# Substitutions in an antibody Fv against a CHRD domain-containing protein

The target was a CHRD domain-containing protein from Acetobacteraceae.

Target sequence: MPLSGAQQVPPLQIPGGGTAKLTYDPSTRVVTWSITYSGLSSPVTMAHFHGPVPEGKNAPVVLWLTKRNELGPSPITGRATLTPAQAEQFTKGLWYVNVHTQDNPAGEIRGQVVWPKA

Starting Fv: VH: QVQLVESGGGLVKPGGSLRLSCVSSGFTIGNYLISWVRQAPGGGLEWVANIIPNEGLEYYVDSVKGRFTSSRDNTKNSLFLQLNSLRAEDTGIYYCTRSQGRKLNWGQGTLVTVSS VL: DVVLTQSPLSLPVILGQPASISCRSSQSLPPELLKEFFNWFQQRPGQSPRRLIYKASNRDSGVPERFSGSGSGTDFTLEISRVEAEDVGIYYCMQDLIESSTFGQGTKVEIK

The predicted pose of the binder on its target:
Amino acid sequence: MPLSGAQQVPPLQIPGGGTAKLTYDPSTRVVTWSITYSGLSSPVTMAHFHGPVPEGKNAPVVLWLTKRNELGPSPITGRATLTPAQAEQFTKGLWYVNVHTQDNPAGEIRGQVVWPKA
Amino acid sequence: QVQLVESGGGLVKPGGSLRLSCVSSGFTIGNYLISWVRQAPGGGLEWVANIIPNEGLEYYVDSVKGRFTSSRDNTKNSLFLQLNSLRAEDTGIYYCTRSQGRKLNWGQGTLVTVSS
Amino acid sequence: DVVLTQSPLSLPVILGQPASISCRSSQSLPPELLKEFFNWFQQRPGQSPRRLIYKASNRDSGVPERFSGSGSGTDFTLEISRVEAEDVGIYYCMQDLIESSTFGQGTKVEIK
């Protein structure tokens, strides 16, 4: 799924972008992520899943994609086991990825999780 | 034309409470990193909090953790810092700041005095 | 916990002469990344603080060219090439990490 400044709320006009590659196993509720990015304004400070909201709205952090105090990781990788409530939100596309940078502390690139139907 | 104005300081006894406000003009406060910084009388600067309201992110210096909390009123473009269980060492001028890109904006500060 | 250690804490200066303030970070980040979060502030008597330098070496808008910042490893320096009377005040180094920001203790600059 693509990550861009245009998907921020409000939108940012920036040249950088990224891609979030997500996997999800419904039997275990394990999500994995690999996020690549380029051309960002400043070091990545953190990245999260946020929700539950539809595209075009802001929401609080629900899951950290980076470790605490991890600066500038590339790619951003990890895994987590979702609770049943989190899995419902995730599979309904109510989460978004947000990548924060030093110069854009509320987020620089963003993408709504699009979950293909089984 | 970005401005930040702090208010709500005053004199309070130890154990008391105050509610500080940071009112912004020229930008929507919820979309930015807002920091609280304080300065004790005759002393140095101390970072107190980093808050990104729309993200639900709040970070506090250890000495105030559990005692200070943040809230907002979007209709008034205001961020509030609730100061509870105040101690003498919390005395100082409290500034709110906004940081975005290469721009940093400061308010003029509001004085909090905690004294018996 | 990150500690920024400034040296000296008191700096008497002579008008027209250079002055230098050092700051050392206890942060374990790689040095080139650490520069991205490093700032210098000035506070004149009776005024709110003002940022002079961001990202270790970039002057903020309206800051005179006599102020410069540099860094190597975990050690950072603010230099004033020719001290002027309005440079009296307290100078702070600062590291602005989102999860915790830190100021140094301050360096008081006074005219001899």

All structures and binding changes were computed, and none was confirmed by measurement.

## H:Q100S and H:G101A

Residues are numbered sequentially along each chain; H: marks the heavy chain, L: the light, and no prefix the target. In CDR-H3, H:Q100 hydrogen-bonded to N104 and the D103 backbone, while H:G101 made a backbone-to-backbone hydrogen bond with D103.

Set against the starting design, the first running best, this candidate was predicted to bind less well. Serine held no steady contact, and alanine only grazed D103. The lost hydrogen bonds probably mattered, though neither substitution was isolated.

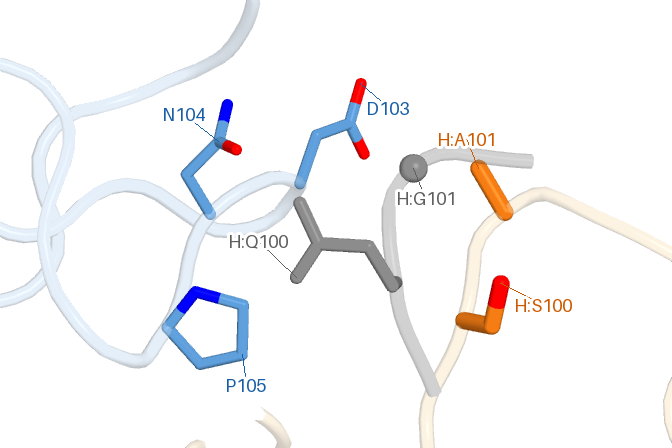
H:Q100S and H:G101A near D103, N104 and P105, with old side chains gray, new ones orange and target residues blue. Here and below, any dashes link polar atoms that lie close in one sampled model; only those that persist from model to model count as bonds in the text.

## H:N54K and L:E99T

H:N54, in CDR-H2, brushed N58, A59 and P60. L:E99, in CDR-L3, lay against R68 and hydrogen-bonded to the N69 backbone.

The computed outcome was a loss of binding. Lysine reached the V9 backbone and A106, and threonine hydrogen-bonded to N69. These contacts apparently did not offset losing R68 and the H:G101 bond to D103.

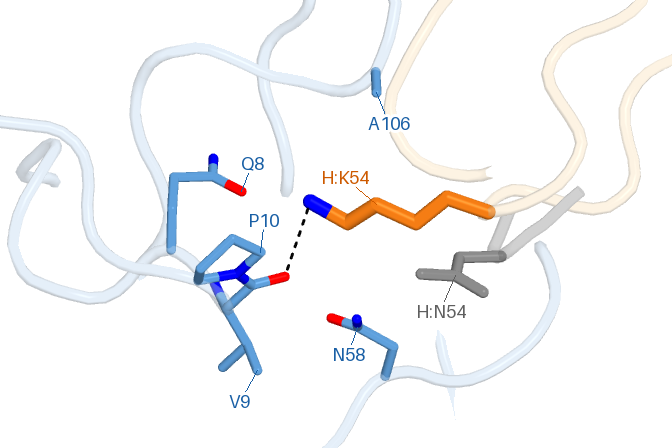
H:N54K with Q8, V9, P10, N58 and A106.

## H:G56M and L:L97I

H:G56 of CDR-H2 scarcely met P60, and L:L97 of CDR-L3 scarcely met L71.

One would expect this candidate to bind far more weakly than the running best. Methionine rested on P60, isoleucine remained peripheral, and H:Q100 gained P105 while H:G101 lost its bond. Glycine may have allowed a loop shape that methionine strained, but the contacts did not explain so large a drop.

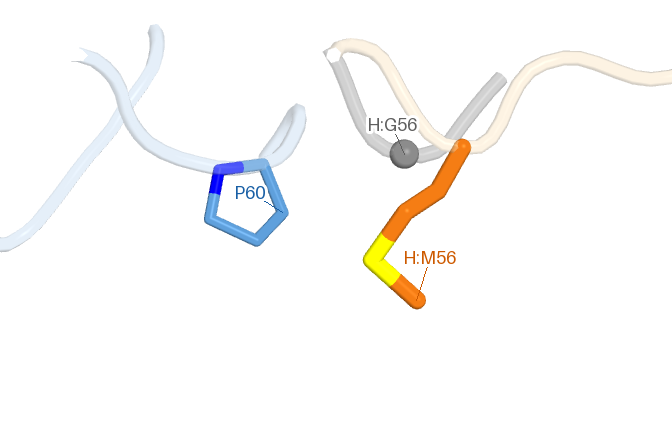
H:G56M beside P60.

## H:N31V

H:N31, in CDR-H1, lightly touched V9, P10, N58 and A106.

Bearing valine here, the binder was predicted to bind with about unchanged strength. Valine only skimmed P10 and A106, apparently trading one marginal contact for another. The starting design remained the running best.

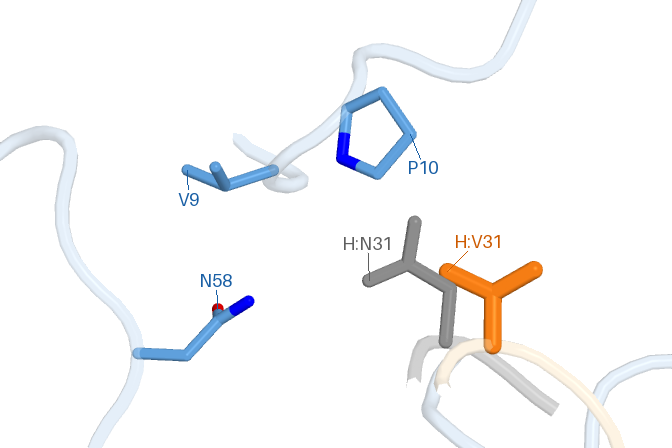
H:N31V with V9, P10 and N58.

## L:F37H

L:F37, in CDR-L1, packed against P43, T45, L71 and Q102.

In the modelled comparison with the running best, binding was far inferior. Histidine retained just a faint contact with Q102. L:L29 lost L71, L:L33 exchanged P43 for N69, and the H:G101 bond disappeared. The smaller, more polar ring probably could not hold this largely nonpolar cluster together.

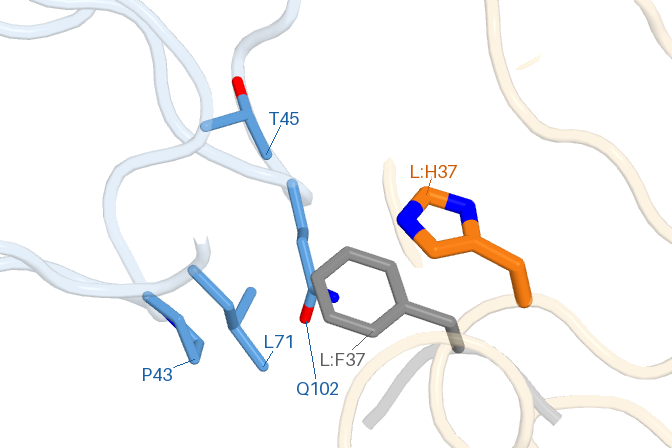
L:F37H with P43, T45, L71 and Q102.

## H:L33Y and L:L33I

H:L33 of CDR-H1 rested on P105, and L:L33 of CDR-L1 on P43 and L71.

The predicted outcome was a large loss of binding. The complex could not be placed reliably, so no new contacts could be read. Tyrosine's bulk or isoleucine's branching near the backbone might have spoiled a close fit.

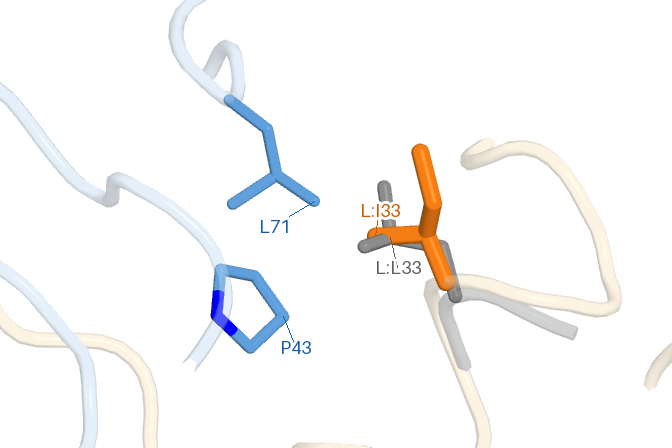
L:L33I with P43 and L71.

## H:L57E

H:L57, in CDR-H2, lay against the nonpolar M46 and V61.

This candidate would be expected to bind more weakly. Glutamate instead met W64 and formed a salt bridge with R68. Neighboring residues gained contacts, but H:I52 lost P105 and A106, and H:E55 lost its hydrogen bond to H50. A new charge pair evidently did not repay the lost hydrophobic packing.

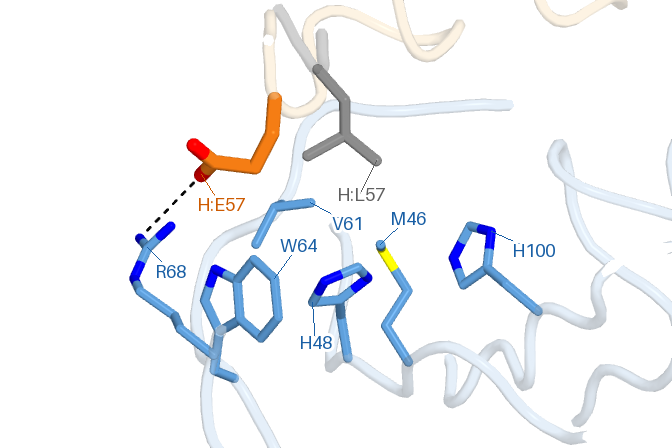
H:L57E with M46, H48, V61, W64, R68 and H100.

## H:G101K and L:E99I

H:G101 bonded to the D103 backbone, while L:E99 contacted R68 and the N69 backbone.

With both substitutions, the binder was computed to bind less strongly. Lysine hardly reached D103 despite their opposite charges, and isoleucine leaned on N69 without hydrogen bonding. Either lost bond could have contributed.

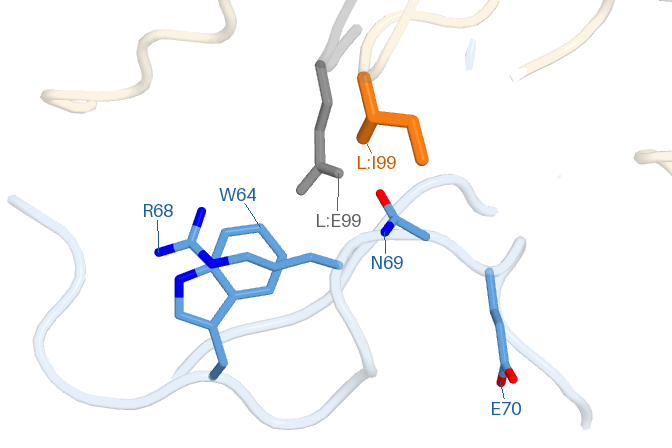
L:E99I with W64, R68, N69 and E70.

## H:Q100I

The H:Q100 side chain offered an amide to N104 and the D103 backbone.

Against the running best, predicted binding was inferior. Isoleucine found no lasting contact, and the neighboring H:G101 bond also went. Together with the earlier serine, this suggested that the site needed both reach and polarity.

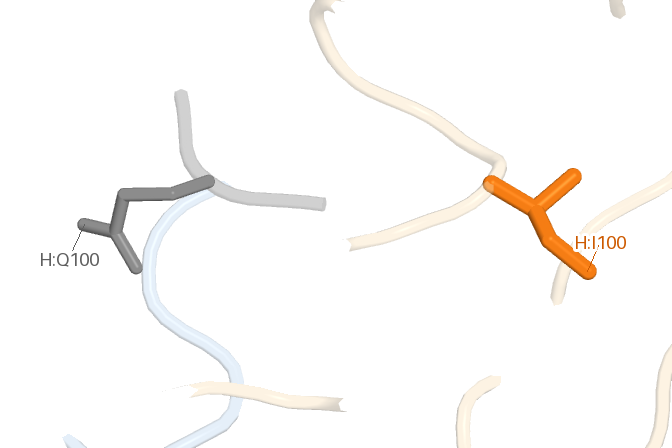
H:Q100I, with the old binder laid onto the new pose and no target residue close enough to draw.

## H:N54D

H:N54 sat loosely beside the loop formed by N58, A59 and P60.

The modelled outcome was a gain in binding. Aspartate nestled against N58 and hydrogen-bonded to it, although H:I52 lost P105. A carboxylate accepts hydrogen bonds more strongly than an amide of similar size, which plausibly secured the contact. H:N54D was carried forward in the new running best.

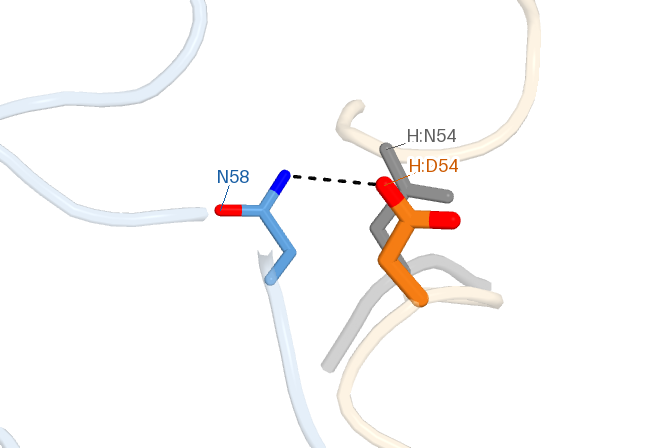
H:N54D beside N58.

## H:D54S

H:D54 now supplied both packing and a hydrogen bond to N58.

One would expect the serine variant to bind far more weakly than the running best. Serine merely brushed N58, A59 and A106, and H:E55 lost its backbone bond to V61. Being short and uncharged, serine probably could not anchor the loop as aspartate had.

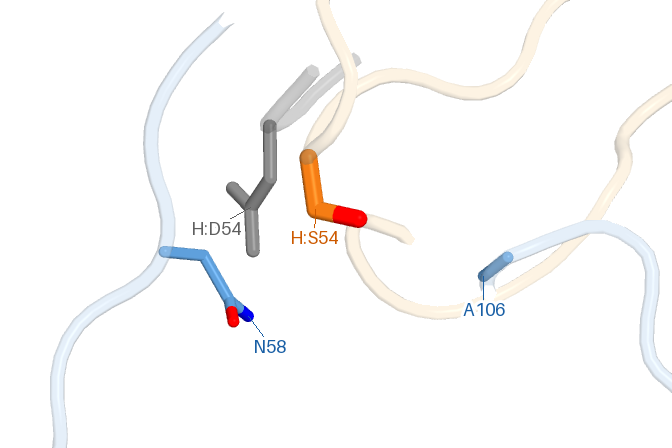
H:D54S with N58 and A106.

## H:L57G

H:L57 still covered M46 and V61.

Bearing glycine, the binder was predicted to bind much less strongly. The position lost steady contact, H:D54 released N58, and H:E55 lost its bond to V61; L:I98 gained T45. As with glutamate, the changes spread along CDR-H2, suggesting that leucine positioned the whole loop.

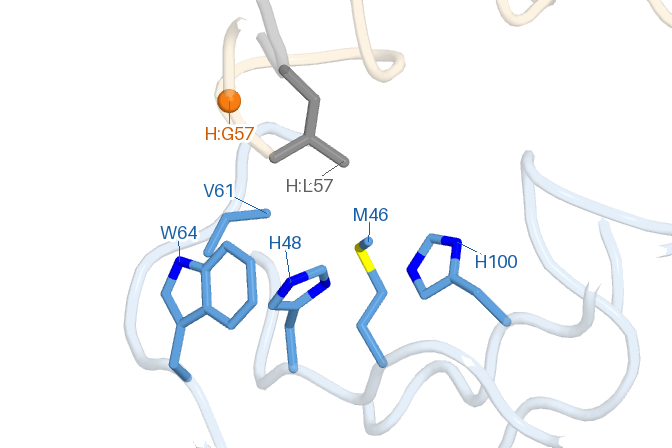
H:L57G with M46, H48, V61, W64 and H100.

## H:E55D and L:E36Y

In the running best, H:E55 of CDR-H2 lay against H50, hydrogen-bonded to N98 and paired backbones with V61. L:E36 of CDR-L1 rested on P43.

This candidate's computed binding was superior. Aspartate kept H50 and V61 but gave up N98, while tyrosine kept P43. Aromatic rings stack well on proline, but the contacts showed no clear gain, and neither substitution could be credited alone. Both entered the running best.

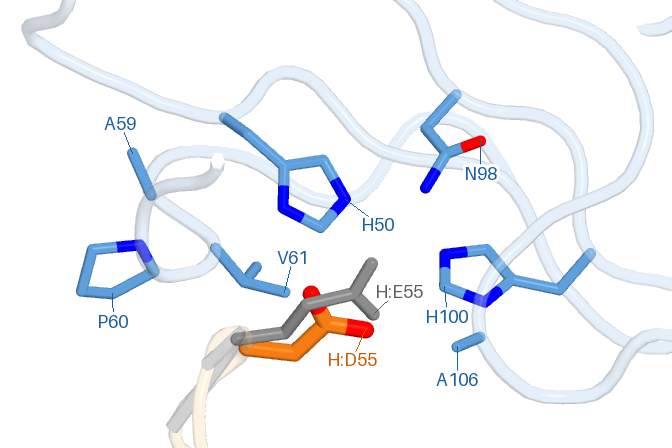
H:E55D with H50, A59, P60, V61, N98, H100 and A106.

## H:G101S and L:L97T

H:G101 retained its backbone bond to D103, and L:L97 only grazed L71.

The predicted outcome was no real change in binding. Serine lost steady contact, threonine skimmed L71 and Q102, and L:D96 lost a hydrogen bond to Q102. Meanwhile L:K55 bonded to the S41 backbone and L:I98 gained T45, perhaps compensating. The H:G101 bond thus appeared dispensable in this setting. Neither substitution was kept.

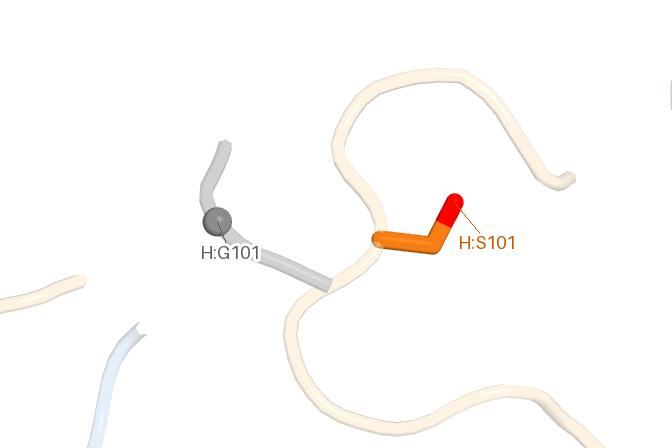
H:G101S, with the old binder laid onto the new pose and no target residue close enough to draw.

## H:N31Y and L:E99F

By now H:N31 hydrogen-bonded to the V9 backbone and touched P10, while L:E99 hydrogen-bonded to the N69 backbone.

This candidate would be expected to bind more tightly than the running best. Tyrosine covered V9 and P10, and phenylalanine lay along N69 and E70. L:I98 gained T45 but lost M46, and L:F37 lost T45. Broad rings may have covered these loops better than valine, threonine or isoleucine had, though their separate contributions were unresolved. Both were kept.

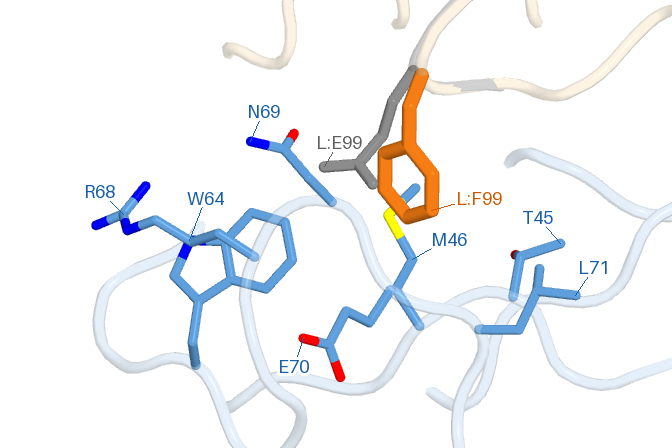
L:E99F with T45, M46, W64, R68, N69, E70 and L71.

## What the predictions favored

The best design overall carried H:N31Y, H:N54D, H:E55D, L:E36Y and L:E99F. Its interface was modelled confidently, and it was predicted to bind far better than the start.

Final Fv: VH: QVQLVESGGGLVKPGGSLRLSCVSSGFTIGYYLISWVRQAPGGGLEWVANIIPDDGLEYYVDSVKGRFTSSRDNTKNSLFLQLNSLRAEDTGIYYCTRSQGRKLNWGQGTLVTVSS VL: DVVLTQSPLSLPVILGQPASISCRSSQSLPPELLKYFFNWFQQRPGQSPRRLIYKASNRDSGVPERFSGSGSGTDFTLEISRVEAEDVGIYYCMQDLIFSSTFGQGTKVEIK

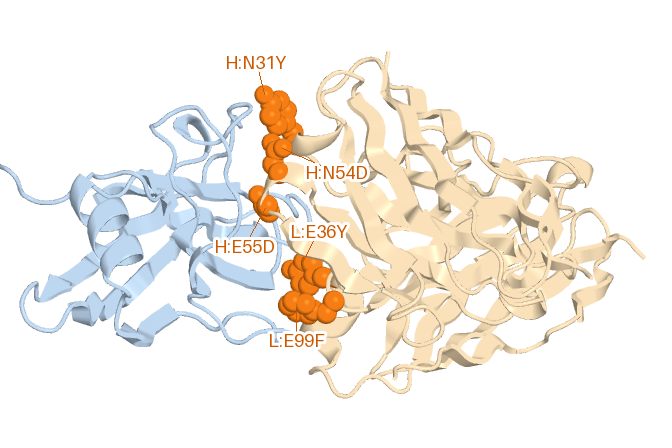
The final complex, with the target pale blue, the binder pale orange and side chains differing from the start as orange spheres.

The clearest preferences came from single substitutions. The predictions favored phenylalanine at L:37 against P43, L71 and Q102; leucine at H:57 against M46, V61 and W64; aspartate at H:54 for N58; and glutamine at H:100 for N104. Aromatic rings at H:31, L:36 and L:99, and aspartate at H:55, were favored only as members of pairs.

Other contacts persisted without being tested alone: H:L33 and H:I52 on P105, L:L29 on L71, L:L33 on P43, the L:K55 salt bridge to D103, and L:D96 hydrogen bonding to Q102.

The predictions argued against making the hydrophobic anchors smaller or more polar, shortening H:54 to serine, or removing the H:100 amide. Paired changes also counselled caution at H:G56 and both L33 positions. An added contact was no guarantee of predicted improvement, particularly when neighboring residues lost theirs.